# Mutating a minibinder against a bacterial imine deaminase

A phenylalanine on a strand of the target, a bacterial reactive intermediate/imine deaminase, offers its ring to the first helix of a 63-residue minibinder. All structures and binding outcomes here are computed predictions, and none comes from an assay.

Target sequence: MVAGELVFTSGQIGIDPKTSEMVEGGFEAQAEQVLRNLAAVLEAAGSDMSQVLKTTVFLADMDDFNKMNEIYRRHFKEDPPARSTVQVARLPRNARIEIEAVALVRK

Starting binder: SKVERLVEQLRAHGFEEIEVEEDEAGNTTVTAYVVDEAGIRYQAVLFLDPDGNVVSAKLPRLN

In silico complex, binder last:
Amino acid sequence: MVAGELVFTSGQIGIDPKTSEMVEGGFEAQAEQVLRNLAAVLEAAGSDMSQVLKTTVFLADMDDFNKMNEIYRRHFKEDPPARSTVQVARLPRNARIEIEAVALVRK
Amino acid sequence: SKVERLVEQLRAHGFEEIEVEEDEAGNTTVTAYVVDEAGIRYQAVLFLDPDGNVVSAKLPRLN
Repeated sequence: MVAGELVFTSGQIGIDPKTSEMVEGGFEAQAEQVLRNLAAVLEAAGSDMSQVLKTTVFLADMDDFNKMNEIYRRHFKEDPPARSTVQVARLPRNARIEIEAVALVRK
Repeated sequence: SKVERLVEQLRAHGFEEIEVEEDEAGNTTVTAYVVDEAGIRYQAVLFLDPDGNVVSAKLPRLN
């Protein structure tokens, strides 16, 4: 959803956009794909990863937090957005991770 | 309404204590709060025109 100068993304999971299948390779592969999918959705809306104000990270298992954080910080380097990380009982398609974002539209 | 949809989106993205105030000209200010996992508190301040379009948005850190 784009509302003037703001973009609200839907939650992204580790689906390969070319195949519509969950990527293989476990948590790390899903986390990488989620962040690529998020970047693509932001670009399509006239934004980018540097314009993100806040993310919410949903984990199926909080024991994956350190793995998540290691991969996440490679995509949000300087001046990272506000982040909330929560564990949920279940994610769509049995995903291990889902990320949603609020971002500014580039001017 | 566009304001109601904005409030729903803010709530869905973890913002709380959402307040909406409209001036006599029909301009709207929406404020909301979020605390990140590091304990840093932010205030979202959004200004909307009378047609409900966000024309300015800020997320200053409070602490």

Each round mutates the incumbent, the best design so far.

## Round 1: L6M

Introduced into the binder, L6M gives a predicted affinity that is compromised. Binder L6 sits in the first helix against that phenylalanine, target F8. The variant has no reliable modelled placement, but branched leucine may fit the ring better than flexible methionine.

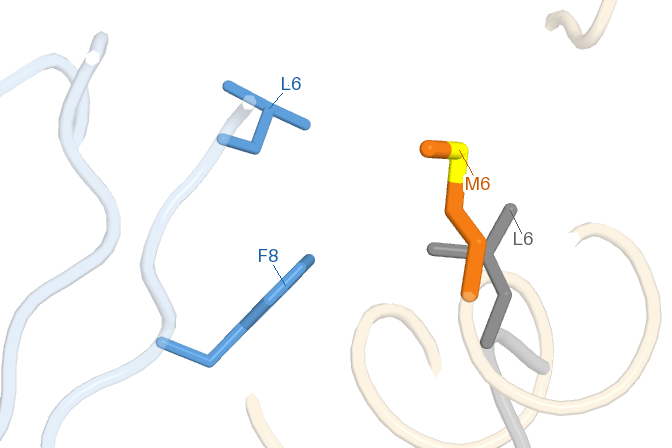
L6M with target L6 and F8, showing the old side chain in gray, the new in orange and target residues in blue. In every panel, a dashed line is a polar contact in that particular model; the description keeps to bonds found in a majority of the models.

## Round 2: Q9S+V35Y+A57L

The Q9S+V35Y+A57L variant is expected to lose much of its affinity. Binder Q9 lies against target M1 and F8, while on the strands V35 grazes target S84 and A57 meets target L6. Serine shortens one side chain as tyrosine and leucine add bulk, but no dependable complex emerges to suggest which matters.

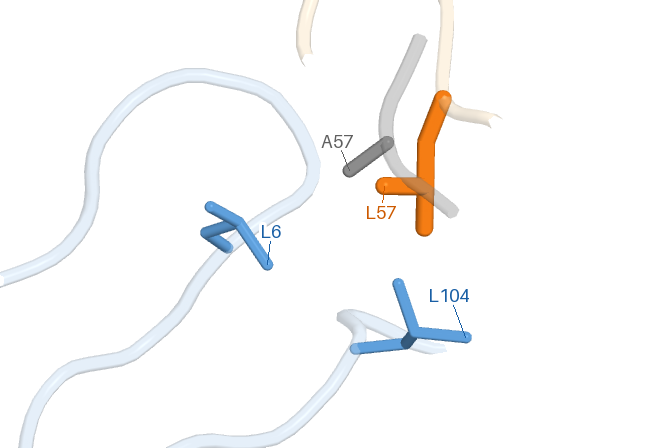
A57L overlaid on the incumbent's pose, with target L6 and L104.

## Round 3: L10K+V34I+D36E

The L10K+V34I+D36E variant shows far poorer predicted binding. In the incumbent, L10 touches target F8, V34 target K54, and D36 target A82 and R83. A charged lysine beside the ring could be costly, though the new contacts are uncertain and the mutations act together.

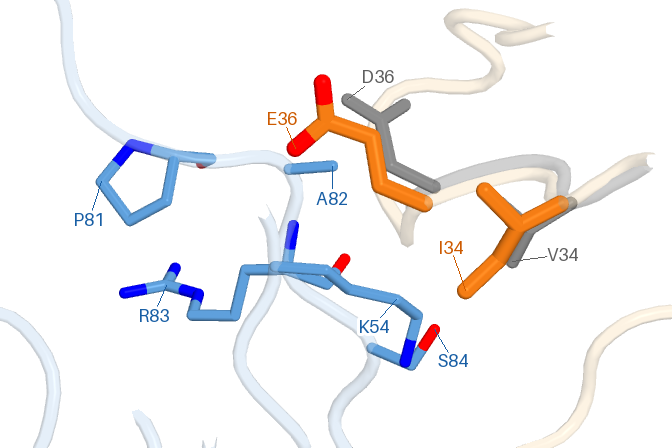
D36E and V34I overlaid on the incumbent's pose, with target K54 and P81 through S84.

## Round 4: Q9A

Set against the incumbent, Q9A is computed to bind less well. The variant cannot be placed with confidence. Alanine is probably too short to cover target M1 and F8 from the helix as glutamine does.

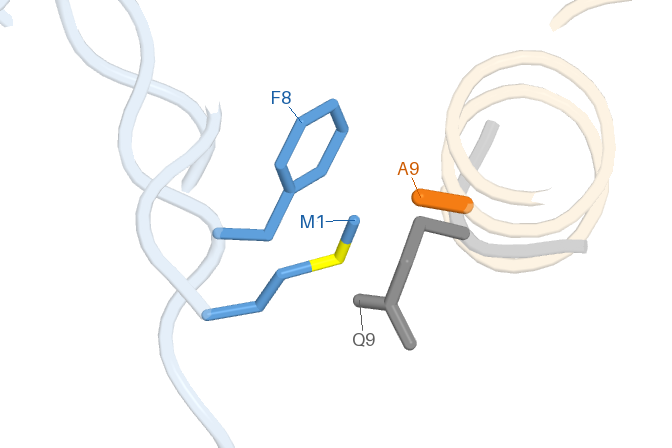
Q9A with target M1 and F8.

## Round 5: L46F

In comparison to the incumbent, the binder carrying L46F shows a predicted loss of affinity. Binder L46, on the third strand, rests on target L6. A rigid ring may be too bulky for this aliphatic contact, although its position is unresolved.

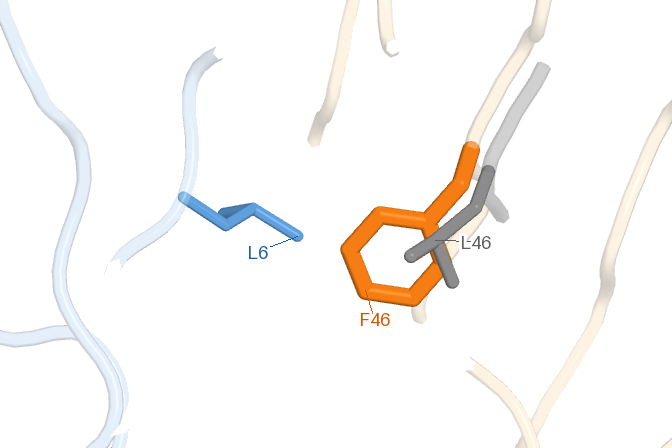
L46F with target L6.

## Round 6: Q9R+A25K+T28S

Introducing Q9R+A25K+T28S compromises modelled affinity and leaves the binding mode uncertain. Binder A25, in a loop, and T28, on a strand, have no lasting contact with the target. Arginine's charge may be unwelcome beside nonpolar target M1 and F8, but it is not tested alone.

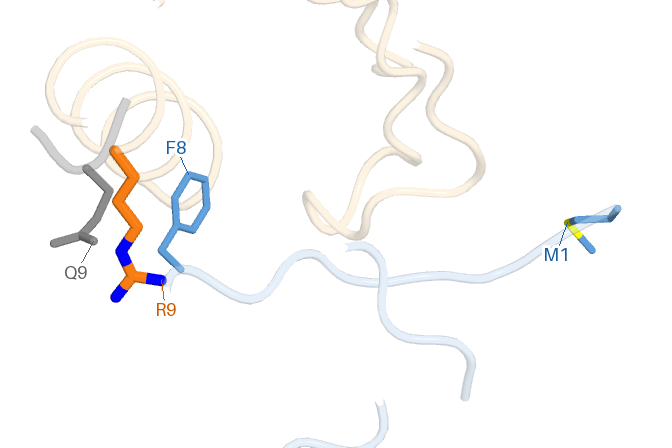
Q9R with target M1 and F8.

## Round 7: D36E

The D36E variant is expected to lose affinity. Binder D36, on the second strand, fits against target A82 and R83. Glutamate keeps the charge and adds a methylene, so length is the likely problem, though there is no trustworthy structure to confirm it.

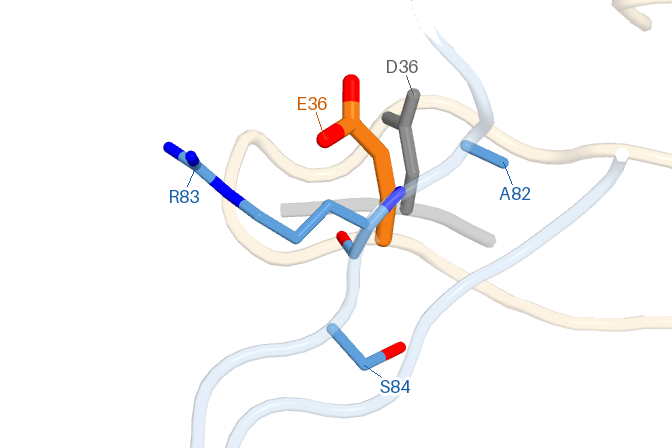
D36E with target A82, R83 and S84.

## Round 8: V54T

The V54T variant shows poorer predicted binding. Binder V54, in a loop, touches target A3 and L6 and forms a backbone hydrogen bond with target E5. Threonine's contacts are unresolved, but it has nearly the same shape, suggesting that its hydroxyl suits this nonpolar spot badly.

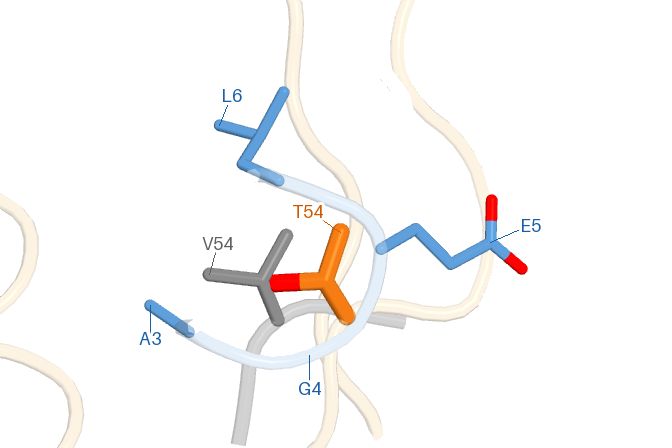
V54T with target A3, G4, E5 and L6.

## Round 9: H13D

Against the incumbent, the modelled binding of H13D is far inferior. Binder H13 nestles among target F8, E100, A101 and V102, and its backbone hydrogen-bonds to target K54. No convincing complex is found for aspartate, which lacks the ring and may be repelled by target E100.

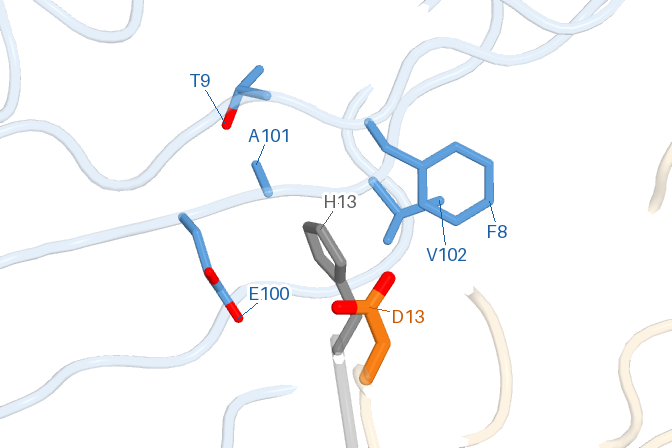
H13D with target F8, T9, E100, A101 and V102.

## Round 10: Y42H

Compared with the incumbent, the binder carrying Y42H shows a large predicted loss of affinity. Binder Y42, on the third strand, covers target A82. The smaller, more polar histidine may cover it poorly, but with the variant's placement unknown, this hardly explains so large a loss.

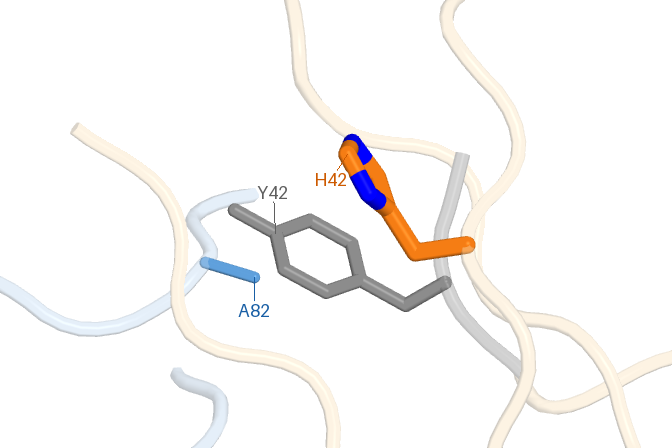
Y42H with target A82.

## Round 11: E37D

Introduced into the binder, E37D improves predicted affinity. This loop residue keeps its salt bridge and backbone hydrogen bond with target R83, along with hydrogen bonds to the backbone and side chain of target T85. It leaves target F65 and settles against S84 and T85. The shorter side chain plausibly holds the same polar network more snugly, and the variant becomes the incumbent.

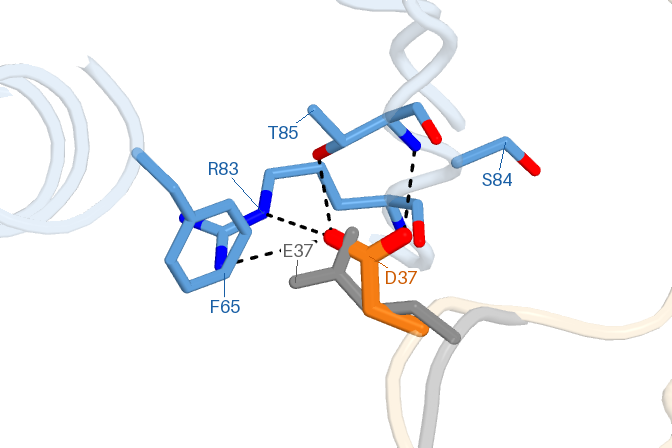
E37D with target F65, R83, S84 and T85.

## Round 12: Q9M+L10V+L46I

The Q9M+L10V+L46I variant is expected to gain affinity. Where the incumbent's Q9 touches only target F8, methionine also reaches target M1. Binder V10 stays on target F8, I46 stays on target L6, and H13 regains contact with target A101. A long nonpolar side chain at position 9 may suit this greasy patch, but the credit cannot be divided. All three mutations are carried forward.

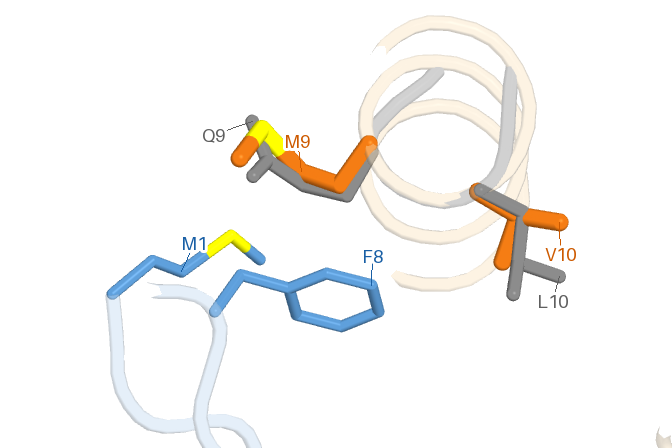
Q9M and L10V with target M1 and F8.

## Round 13: R5N+L6M+I46F

The R5N+L6M+I46F variant shows much poorer computed binding. Binder position 5 lets go of target M1, and position 6 leaves target F8 to merely brush target L6, which F46 still contacts. Binder M9 also loses target M1.

Binder V54 loses target A3 and its backbone bond to target E5, while binder V55 bonds to target G4. This suggests a shifted interface, consistent with the earlier losses from M6 and F46 individually.

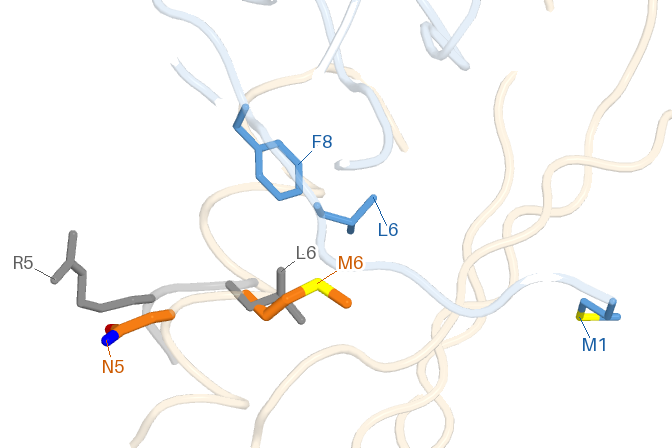
L6M and R5N with target M1, L6 and F8.

## Round 14: L6G

Set against the incumbent, L6G has far inferior predicted binding and no well-defined placement. Glycine removes the side chain that meets target F8 and tends to destabilize helices, and either effect could contribute.

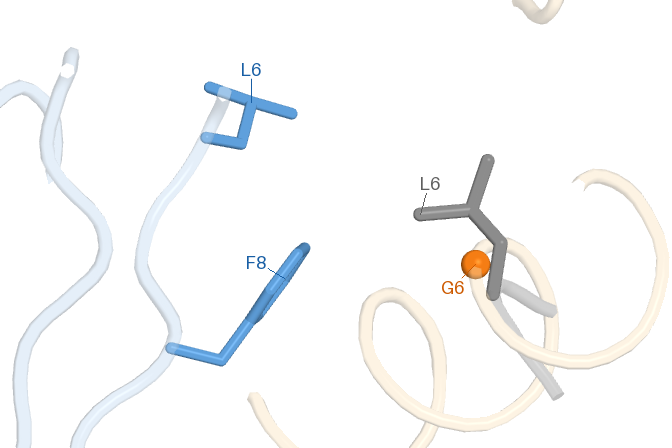
L6G with target L6 and F8.

## Round 15: L59A

In comparison to the incumbent, the binder carrying L59A shows a large loss of modelled affinity. This loop position still touches target L53, presumably with less surface. Elsewhere, binder R5 loses target M1 and H13 loses its hydrogen bond to the backbone of target T9, while V54 gains contact with target G4 and E5.

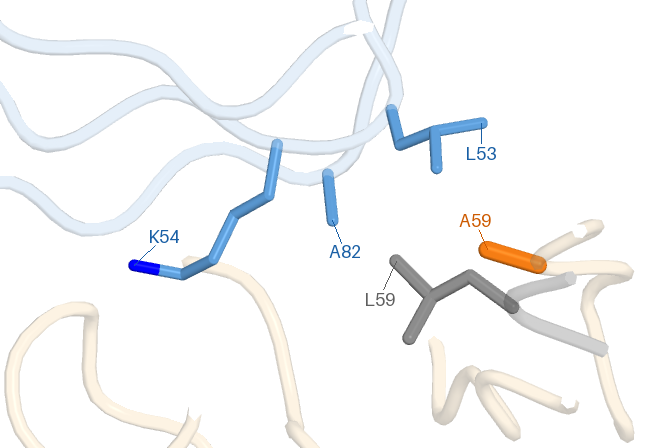
L59A with target L53, K54 and A82.

## Round 16: M9V+H13I+V54L

Introducing M9V+H13I+V54L severely compromises predicted affinity, and the new contacts cannot be established. Valine has less reach toward target M1, isoleucine's side chain cannot hydrogen-bond to target T9, and leucine adds bulk near target A3 and L6. Any of these could be responsible.

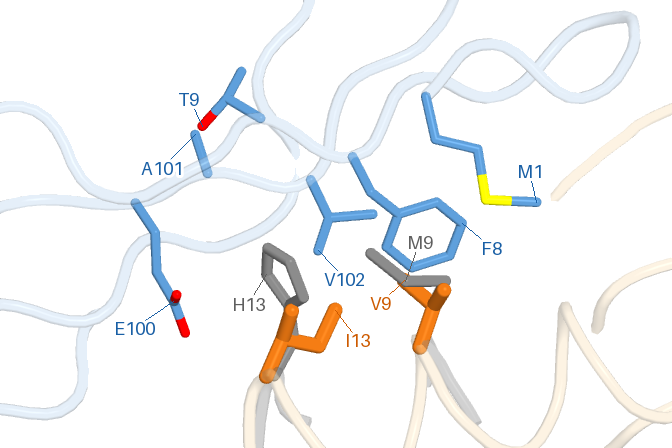
H13I and M9V overlaid on the incumbent's pose, with target M1, F8, T9 and E100 through V102.

## Round 17: V10I

The V10I variant is expected to lose affinity. Both side chains touch target F8, but binder H13 loses its hydrogen bond to target T9. The extra carbon may nudge the helix out of position.

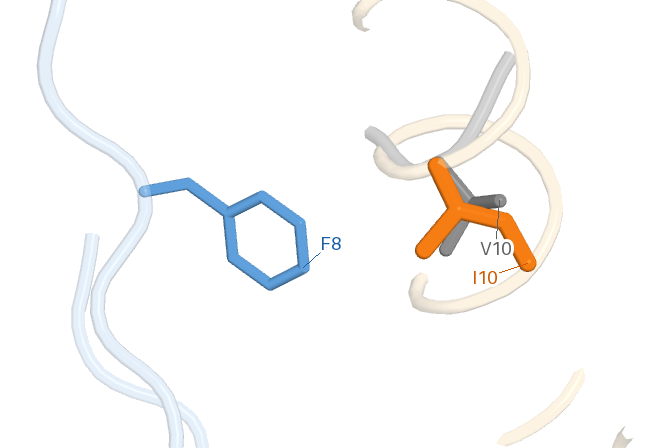
V10I with target F8.

## Round 18: L59M

The L59M variant shows better predicted binding and becomes the incumbent. Methionine rests on target L53 as leucine does, and binder H13 loses target A101, so the contacts do not explain the gain. Given the result with alanine, a long, adaptable side chain may cover target L53 best.

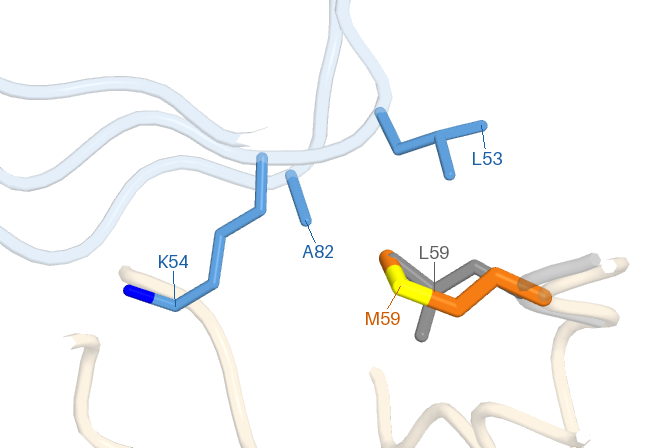
L59M with target L53, K54 and A82.

## Q9M+L10V+E37D+L46I+L59M

The best design overall carries these five mutations. It is predicted to bind far better than the starting binder, with a confidently modelled interface.

Final binder: SKVERLVEMVRAHGFEEIEVEEDEAGNTTVTAYVVDDAGIRYQAVIFLDPDGNVVSAKMPRLN

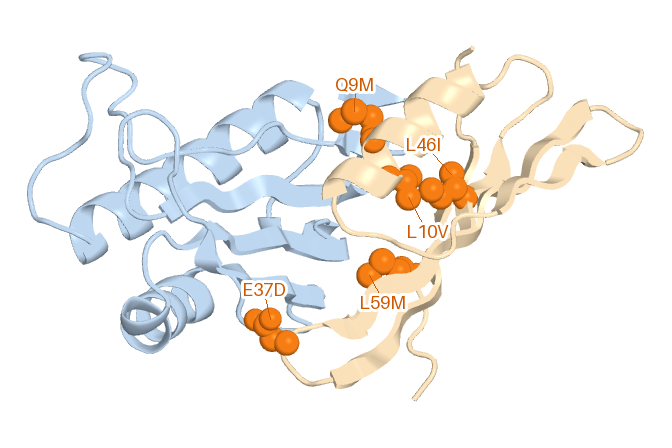
The final complex, with the target in pale blue, the binder in pale orange and side chains that differ from the start as orange spheres.

## What the predictions favor

Around target F8 and M1, the predictions favor a largely nonpolar helix face: leucine at binder position 6, methionine at 9 and a compact valine at 10, although the last two arrive together with I46. Histidine at 13 adds both packing and hydrogen bonding. Target L6 is best matched by aliphatic binder residues, here I46, V54 and A57, and target L53 by methionine at 59.

Along target A82 through T85, short acidic side chains are preferred at binder positions 36 and 37, with tyrosine at 42. Binder D37 carries the polar network with target R83 and T85.

The predictions disfavor very small side chains at binder positions 6, 9 and 59, extra bulk at 10, 36 and 46, methionine at 6, aspartate at 13, histidine at 42 and a hydroxyl at 54.